# Changing an antibody Fv against GDP/GTP pyrophosphokinase

Target, GDP/GTP pyrophosphokinase from Enterobacterales: MADSGEMLDEVRSQVFDDRVYVFTPKGDVVDLPAGSTPLDFAYHIHSDVGHRCIGAKIGGRIVPFTYQLQMGDQIEIITQKQPKP

Starting Fv, numbered sequentially along each chain: VH: QVHLVQSGSELKKPGASVKVSCKASGYTSTLKGAKWVRQAPGQGLEWMGWIIDYLDETAYAQGFTGRFVFSLDTSVDTAFLEISSLKTEDTGIYYCATEVVSRRRRRRGSDEFNIVWGRGTLVTVSS VL: QSVLTQPPSASGTPGQSVNISCSGSSSNIGRRFVYWYQQLPGTAPKLLIYRNNNRPSGVPDRFSGSKSDTSASLAISGLRSEDEADYYCATSDSYLSVNLFGGGTKLTVL

Folding the sequences together gives this model.
């Protein structure tokens, strides 16, 4: 039982990566740790995107920052507008 | 390992133009953006600005809003800096830099973050 | 001068610790991540510290960063002769919408 359960868990771990794969609005694939949030996505794209992030849309709907990204989500980050220098 | 390969040194006269290239190679196949930095002879580092693909946005620091143009060709993973109407004050080393995030572990990886710099392109503007 | 103020020089002897300061404001260091770069003579800058206190792979743990209020500090313990370099703090500014470098600190190891 324990040995069989450990073996199955090990096989499952080898098949299921601890990652989530999502898309930018342009269709680029982004590979993030499982449990990542829209803010994690924004920082992964670029530090300035992360810092300017004030919201996110998935499937055209605004999601809270506590939302955990799901496989295949298409994520649009809403950024704070930068003033001109 | 990701490397930024910059084009070679340039010797130009005032009034000419120059285009510096910065190509990403190694493990990455996608250049997400570039930051450009100037270092005049004997001086410190000076941010010129950046171009970020995701934002479709280019920003220039004060003093770099006229004759300096950044561009990005993601099909060949290359960033470009073009300087028109060169002045002797433009003499210096021009660096490109980019953020790199890479996956560490297959099973339980922590992503790694770095900022990779090119070796620099010396542009000398002299009459 | 630079918006981010660093001492122009610092020195230490092998084995000692040194701190390099970076003073800014509430619009930059106070709200934005601080980065530190090392520039060895004749070479391109290299990232030492990102997002206030993190080291990229390959940077020894004798380098550490910290930030308090509107100031940041790079600490180098167990100083070695190969640490002789220029050190730059960097951040962004919420009003200027651009990245900033400190003026740089030349570290001499005696």
């Amino acid at each position: 039982m324990a040995d069989s359960g450990e073996m199955l868990d090990e096989v499952r771990s080898q098949v299921f990566d601890d990652r989530v794969y999502v898309f930018t609005p342009k269709g680029d694939v982004v590979d993030l740790p499982a449990g990542s949030t829209p803010l994690d996505f924004a920082y992964h794209i670029h530090s300035d995107v992360g810092h300017r992030c004030i919201g996110a849309k998935i499937g055209g709907r605004i999601v809270p920052f506590t939302y955990q990204l799901q496989m295949g989500d298409q994520i649009e980050i809403i950024t704070q507008k930068q003033p001109k220098p | 390992q990701v490397h930024l390969v910059q084009s070679g040194s340039e010797l130009k006269k005032p009034g000419a133009s120059v285009k510096v290239s910065c190509k990403a190679s190694g493990y990455t196949s996608t250049l997400k953006g570039a930051k450009w930095v100037r270092q005049a002879p004997g001086q410190g580092l000076e941010w010129m600005g950046w171009i970020i693909d995701y934002l479709d946005e280019t920003a220039y620091a004060q003093g770099f809003t006229g004759r300096f143009v950044f561009s990005l060709d993601t099909s060949v993973d290359t960033a470009f800096l073009e300087i028109s109407s060169l002045k002797t004050e433009d003499t210096g080393i021009y660096y490109c830099a980019t953020e790199v995030v890479s996956r560490r572990r297959r099973r339980r990886g922590s992503d790694e973050f770095n900022i990779v710099w090119g070796r620099g392109t010396l542009v000398t503007v002299s009459s | 001068q630079s918006v981010l103020t660093q001492p122009p020089s610092a020195s230490g002897t092998p084995g000692q610790s040194v701190n390099i300061s970076c003073s800014g404001s509430s619009s930059n260091i106070g709200r934005r991540f601080v980065y530190w770069y090392q520039q060895l003579p004749g070479t391109a800058p290299k990232l030492l510290i990102y997002r206030n206190n993190n080291r990229p792979s390959g940077v020894p743990d004798r380098f550490s960063g910290s930030k308090s209020d509107t100031s940041a500090s790079l600490a180098i313990s167990g100083l070695r002769s190969e640490d002789e370099a220029d050190y730059y703090c960097a951040t962004s500014d919420s009003y200027l919408s651009v990245n900033l470098f400190g003026g740089g600190t030349k570290l001499t190891v005696l």

All structures and outcomes here are computed predictions, not measurements.

## Mutant 1

Heavy-chain E99N alters a glutamate that packs against target H46 and S47 and hydrogen-bonds to S47. Heavy-chain D111S alters a salt-bridge partner of target R19, and light-chain S97A a contact with target Q82. Does this mutant hold the target any differently?

Prediction: Yes, it loses much of its hold.

No reliable pose emerges. Losing two interface carboxylates may be responsible. The starting design remains the running best.

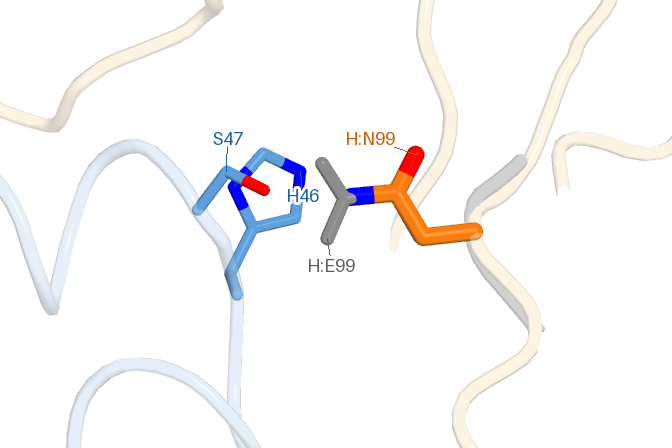
Heavy-chain E99N near target H46 and S47, overlaid on the earlier pose, with the old side chain gray, the new orange and target residues blue. Only one of the repeated predictions is pictured each time, with dashes for its possible hydrogen bonds; the discussion ignores those that don't recur across predictions.

## Mutant 2

The changes are heavy-chain R105P, R107N and G109S, in CDR-H3. Only R107 reaches the target, grazing S13 and D17. These changes would impair recognition: true?

Prediction: Not true; recognition improves.

Heavy-chain S109 brushes target D18, R19 and P33, and heavy-chain R108 gains a backbone hydrogen bond to target R19. A stiffer, less positive loop may settle more readily. All three changes carry forward.

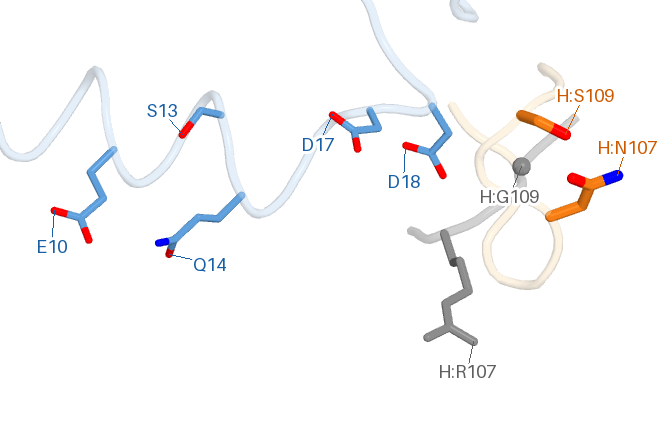
Heavy-chain G109S and R107N near target S13, D17 and D18.

## Mutant 3

Heavy-chain E99D shortens the glutamate at target H46 and S47. Heavy-chain S109N and light-chain S94F replace serines that graze the target, the latter at D48 and H51. How should this mutant rank against the running best?

Prediction: Below it.

Heavy-chain D99 keeps its hydrogen bonds but stops packing against target S47, which also loses its bond to light-chain R51. Light-chain F94 reaches target Q80. A poorer fit around target S47 may outweigh that gain.

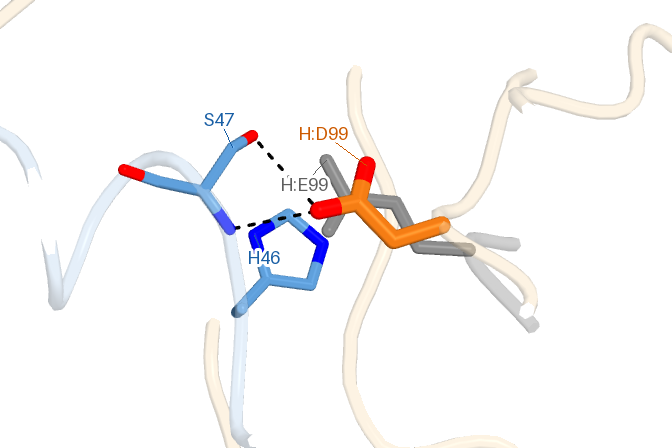
Heavy-chain E99D beside target H46 and S47.

## Mutant 4

Heavy-chain D53E lengthens an aspartate that salt-bridges target K26. Heavy-chain R108P replaces an arginine that pairs with target D18 and bonds through its backbone to R19. Do these changes improve recognition?

Prediction: No; recognition is about the same.

Both salt bridges disappear while the backbone bond survives, suggesting that neither bridge is essential. Neither change is kept.

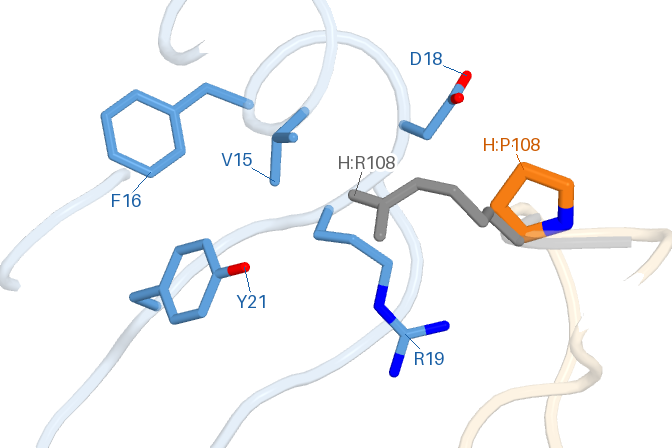
Heavy-chain R108P beside target D18 and R19.

## Mutant 5

Heavy-chain G33A and light-chain S97L enlarge residues with no steady target contact in the running best. If we swap them in, does the hold change?

Prediction: Yes, the binder holds on better.

Light-chain L97 packs against target R52, Q82 and P83, heavy-chain A33 brushes target H46, and light-chain Y35 gains a hydrogen bond to target S47. Added nonpolar packing is a plausible reason. Both changes carry forward.

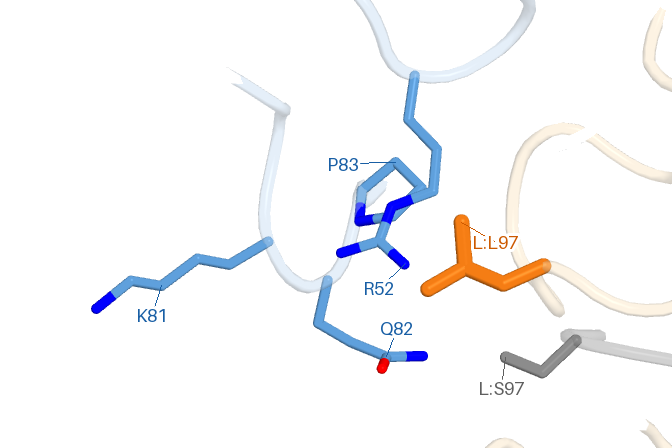
Light-chain S97L among target R52, Q82 and P83.

## Mutant 6

Heavy-chain D53F replaces the aspartate paired with target K26, and heavy-chain S110D a serine grazing target R19 and P33. This pair would impair recognition: true?

Prediction: True, recognition is impaired.

Heavy-chain F53 packs against target K26 without a salt bridge, and heavy-chain D110 makes no steady contact. Mutant 4 tolerates losing that bridge, so the ring or the new charge at 110 may be the problem.

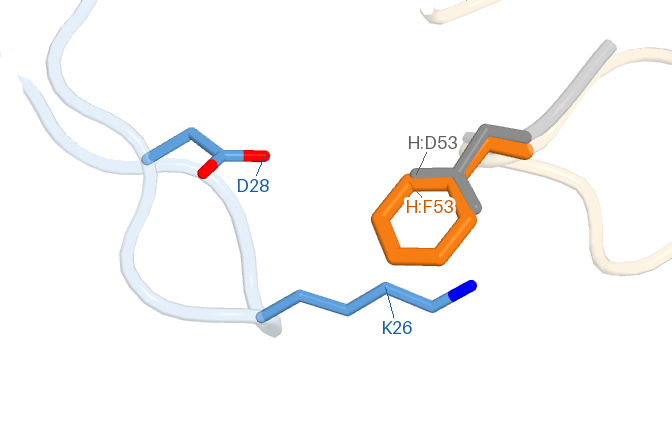
Heavy-chain D53F beside target K26 and D28.

## Mutant 7

Heavy-chain E57K reverses the charge paired with target R52, and heavy-chain E99G removes the side chain bonded to target S47. Where should this mutant rank?

Prediction: Far below the running best.

The complex has no dependable pose. Lysine could repel target R52, and glycine cannot supply the glutamate's hydrogen bonds, so either change could be responsible.

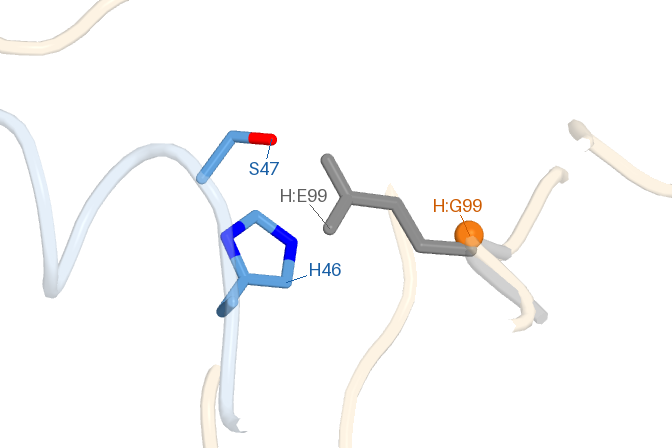
Heavy-chain E99G near target H46 and S47, overlaid on the earlier pose.

## Mutant 8

Heavy-chain S109F enlarges a serine brushing target D18, R19 and P33. Light-chain Y95M replaces a tyrosine resting on target K84 and P85. Does recognition improve?

Prediction: No; it is essentially unaffected.

Heavy-chain F109 only grazes target P33, which loses its packing with heavy-chain D111, and light-chain M95 has no steady contact. These outlying contacts seem to matter little. Neither change is kept.

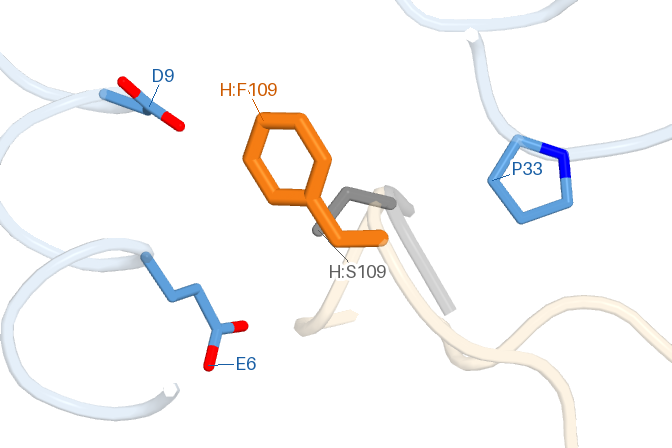
Heavy-chain S109F near target E6, D9 and P33, with the old binder overlaid on the new pose.

## Mutant 9

Heavy-chain E99R replaces the glutamate at target H46 and S47, and light-chain L97R the leucine against target R52, Q82 and P83. Does the binder hold on any differently?

Prediction: Yes, its hold is far weaker.

No convincing pose is found. Arginine cannot accept hydrogen bonds as glutamate does, and at light-chain 97 it may repel target R52.

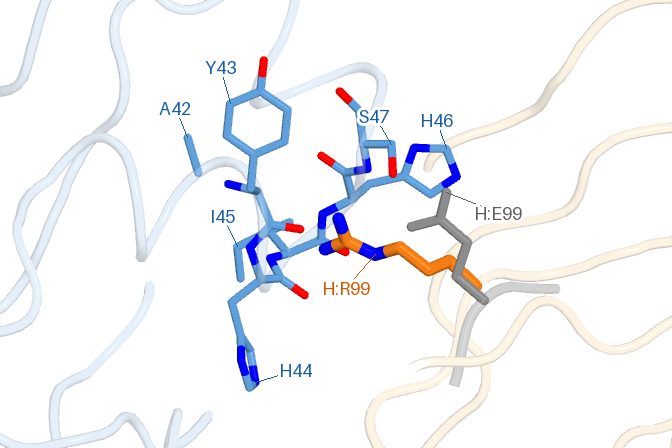
Heavy-chain E99R near target H44, H46 and S47, overlaid on the earlier pose.

## Mutant 10

Heavy-chain A33Q enlarges the alanine near target H46. Heavy-chain R103Y replaces an arginine that packs against target R19, hydrogen-bonds to Y21 and salt-bridges D31. Light-chain Y95N alters the contact with target K84 and P85. Recognition would suffer: true?

Prediction: True, it suffers.

Heavy-chain Q33 gains a hydrogen bond to target H46, but heavy-chain Y103 keeps only the packing on target R19. Light-chain N95 just grazes target P83. Since mutant 8 tolerates losing the light-chain Y95 contacts, the arginine's lost bonds are the likelier cause.

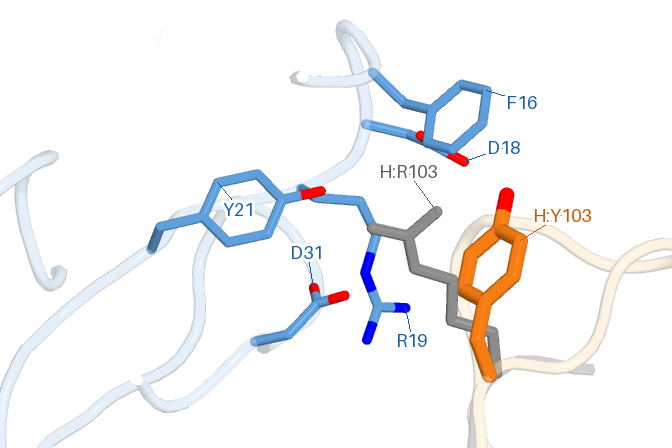
Heavy-chain R103Y among target R19, Y21 and D31.

## Mutant 11

Heavy-chain D56Y replaces a salt-bridge partner of target K26, and heavy-chain R103L the arginine bonded to target Y21 and D31. Light-chain R51L replaces an arginine grazing target Y43 and S47. How should this mutant rank?

Prediction: Far below the running best.

Its placement on the target is uncertain. Three hydrophobic replacements may strip too many partners from this polar surface.

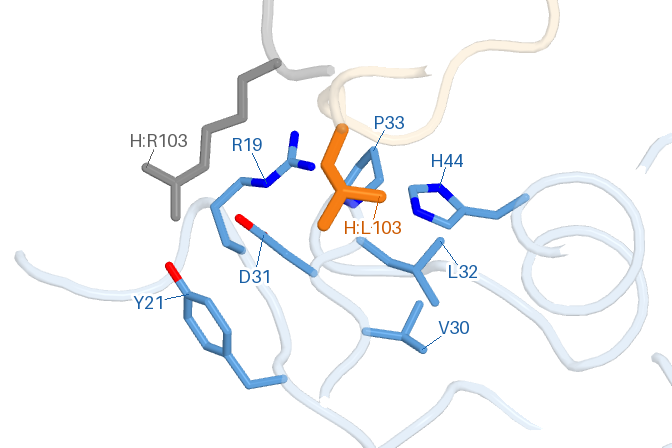
Heavy-chain R103L near target R19, Y21 and D31, overlaid on the earlier pose.

## Mutant 12

Heavy-chain D53L and D56Y replace both aspartates paired with target K26. Heavy-chain R108K alters the residue contacting target D18 and R19. Is recognition improved?

Prediction: No, it worsens.

Heavy-chain K108 preserves the arginine's contacts, but L53 loses contact and Y56 only skims target K26. Leaving that lysine without either acidic partner probably explains the decline.

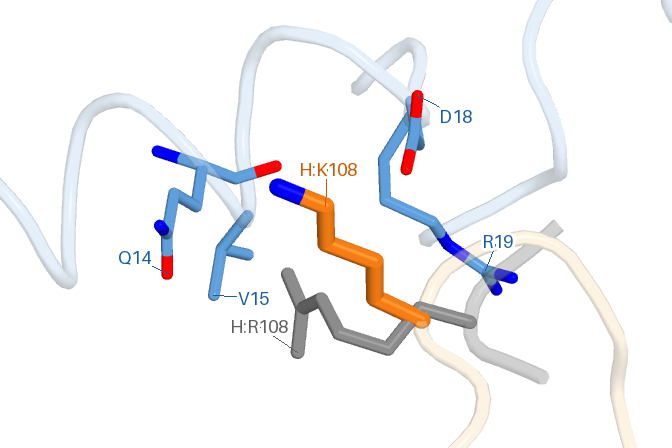
Heavy-chain R108K beside target D18 and R19.

## Mutant 13

Heavy-chain Y54R replaces a tyrosine packed among target T24, P25, F41, I45, V49 and I77 and hydrogen-bonded to the backbone of I75 and I77. Light-chain Y35H alters a hydrogen-bond partner of target S47. Does the hold change?

Prediction: Yes, much of it is lost.

Heavy-chain R54 salt-bridges target D28 and retains only I45 from the pocket, while light-chain H35 loses contact. Vacating this largely hydrophobic pocket is probably the main cost.

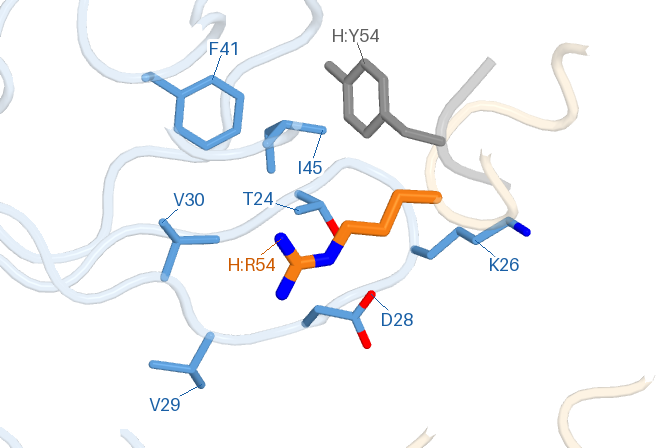
Heavy-chain Y54R near target D28, F41 and I45.

## Mutant 14

Heavy-chain R106D reverses a charge with no steady target contact. Light-chain R32I replaces an arginine packed against target H51. These changes would impair recognition: true?

Prediction: Not true; recognition improves.

Heavy-chain D106 also lacks steady contact, and light-chain I32 keeps the packing. Heavy-chain K35, heavy-chain W50 and light-chain L97 gain packing on target H46, R52 and Q80, respectively. Reduced positive charge may help, though the changed residues' own contacts do not explain the gain. Both changes carry forward.

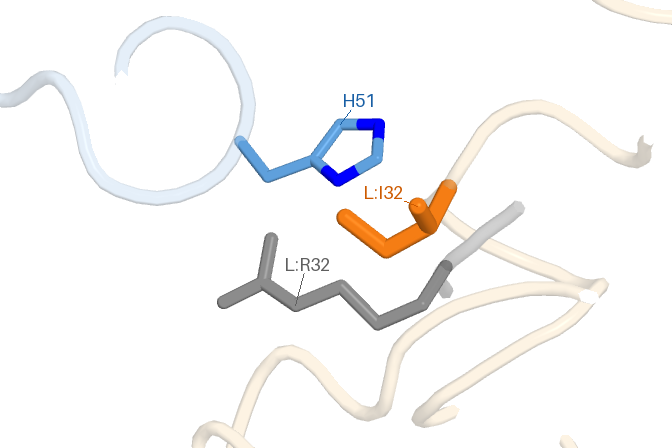
Light-chain R32I beside target H51.

## Mutant 15

Heavy-chain I52V trims a contact with target H46 and V49, and heavy-chain Y54F removes the pocket tyrosine's hydroxyl. Light-chain L97M alters the contact with target R52, Q80 and Q82. Where should this mutant rank?

Prediction: Below the running best.

Heavy-chain V52 and F54 both lose target V49, and the bonds to the target backbone at I75 and I77 vanish. Light-chain M97 adds packing on target P83 and a backbone bond to Q82, apparently too little to compensate.

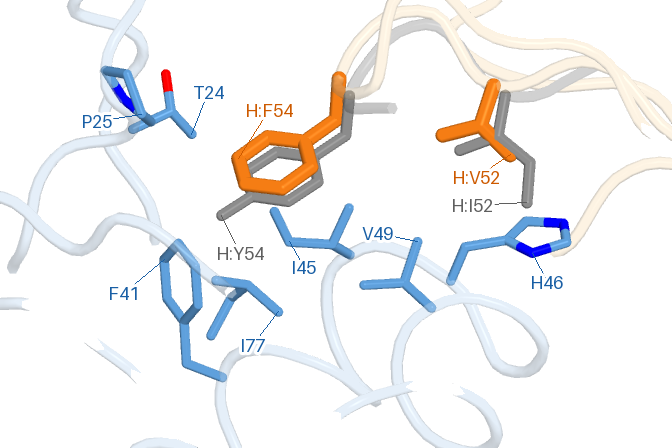
Heavy-chain Y54F and I52V among target F41, H46, V49 and I77.

## What the predictions favor

The best design overall is mutant 14, predicted to bind far better than the start. It carries heavy-chain G33A, R105P, R106D, R107N and G109S, with light-chain R32I and S97L.

Its sequence: VH: QVHLVQSGSELKKPGASVKVSCKASGYTSTLKAAKWVRQAPGQGLEWMGWIIDYLDETAYAQGFTGRFVFSLDTSVDTAFLEISSLKTEDTGIYYCATEVVSRRPDNRSSDEFNIVWGRGTLVTVSS VL: QSVLTQPPSASGTPGQSVNISCSGSSSNIGRIFVYWYQQLPGTAPKLLIYRNNNRPSGVPDRFSGSKSDTSASLAISGLRSEDEADYYCATSDSYLLVNLFGGGTKLTVL

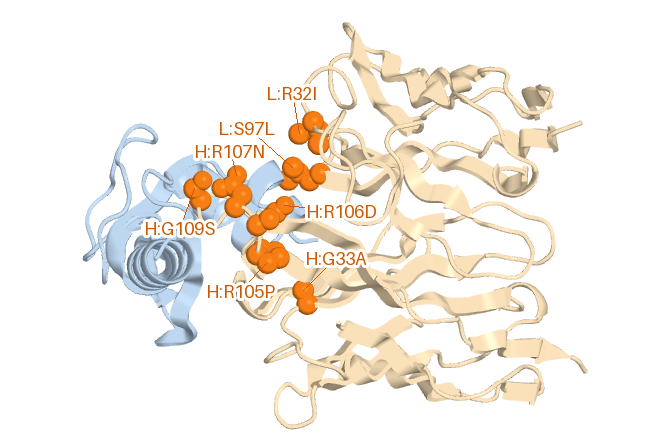
The final complex, with the target pale blue, the binder pale orange and side chains that differ from the start as orange spheres.

Every mutant combines changes, so preferences at single positions are inferences. The predictions favor tyrosine at heavy-chain 54, filling the target pocket around F41, I45 and I77 and bonding to its backbone, with heavy-chain I52 covering target V49. They favor glutamate at heavy-chain 99 against target H46 and S47, since every mutant replacing it fares worse.

Around this core, they favor complementary charges: heavy-chain D53 and D56 for target K26, heavy-chain E57 for target R52, heavy-chain R103 for target D31, and heavy-chain D111 for target R19. Nonpolar side chains appear to suit light-chain 97, near target R52 and Q82, and light-chain 32, against target H51. Heavy-chain 105 to 107 seem better with less positive charge.

The predictions argue against putting a charge in place of the pocket tyrosine, placing positive residues opposite target R52, or removing both acidic partners of target K26.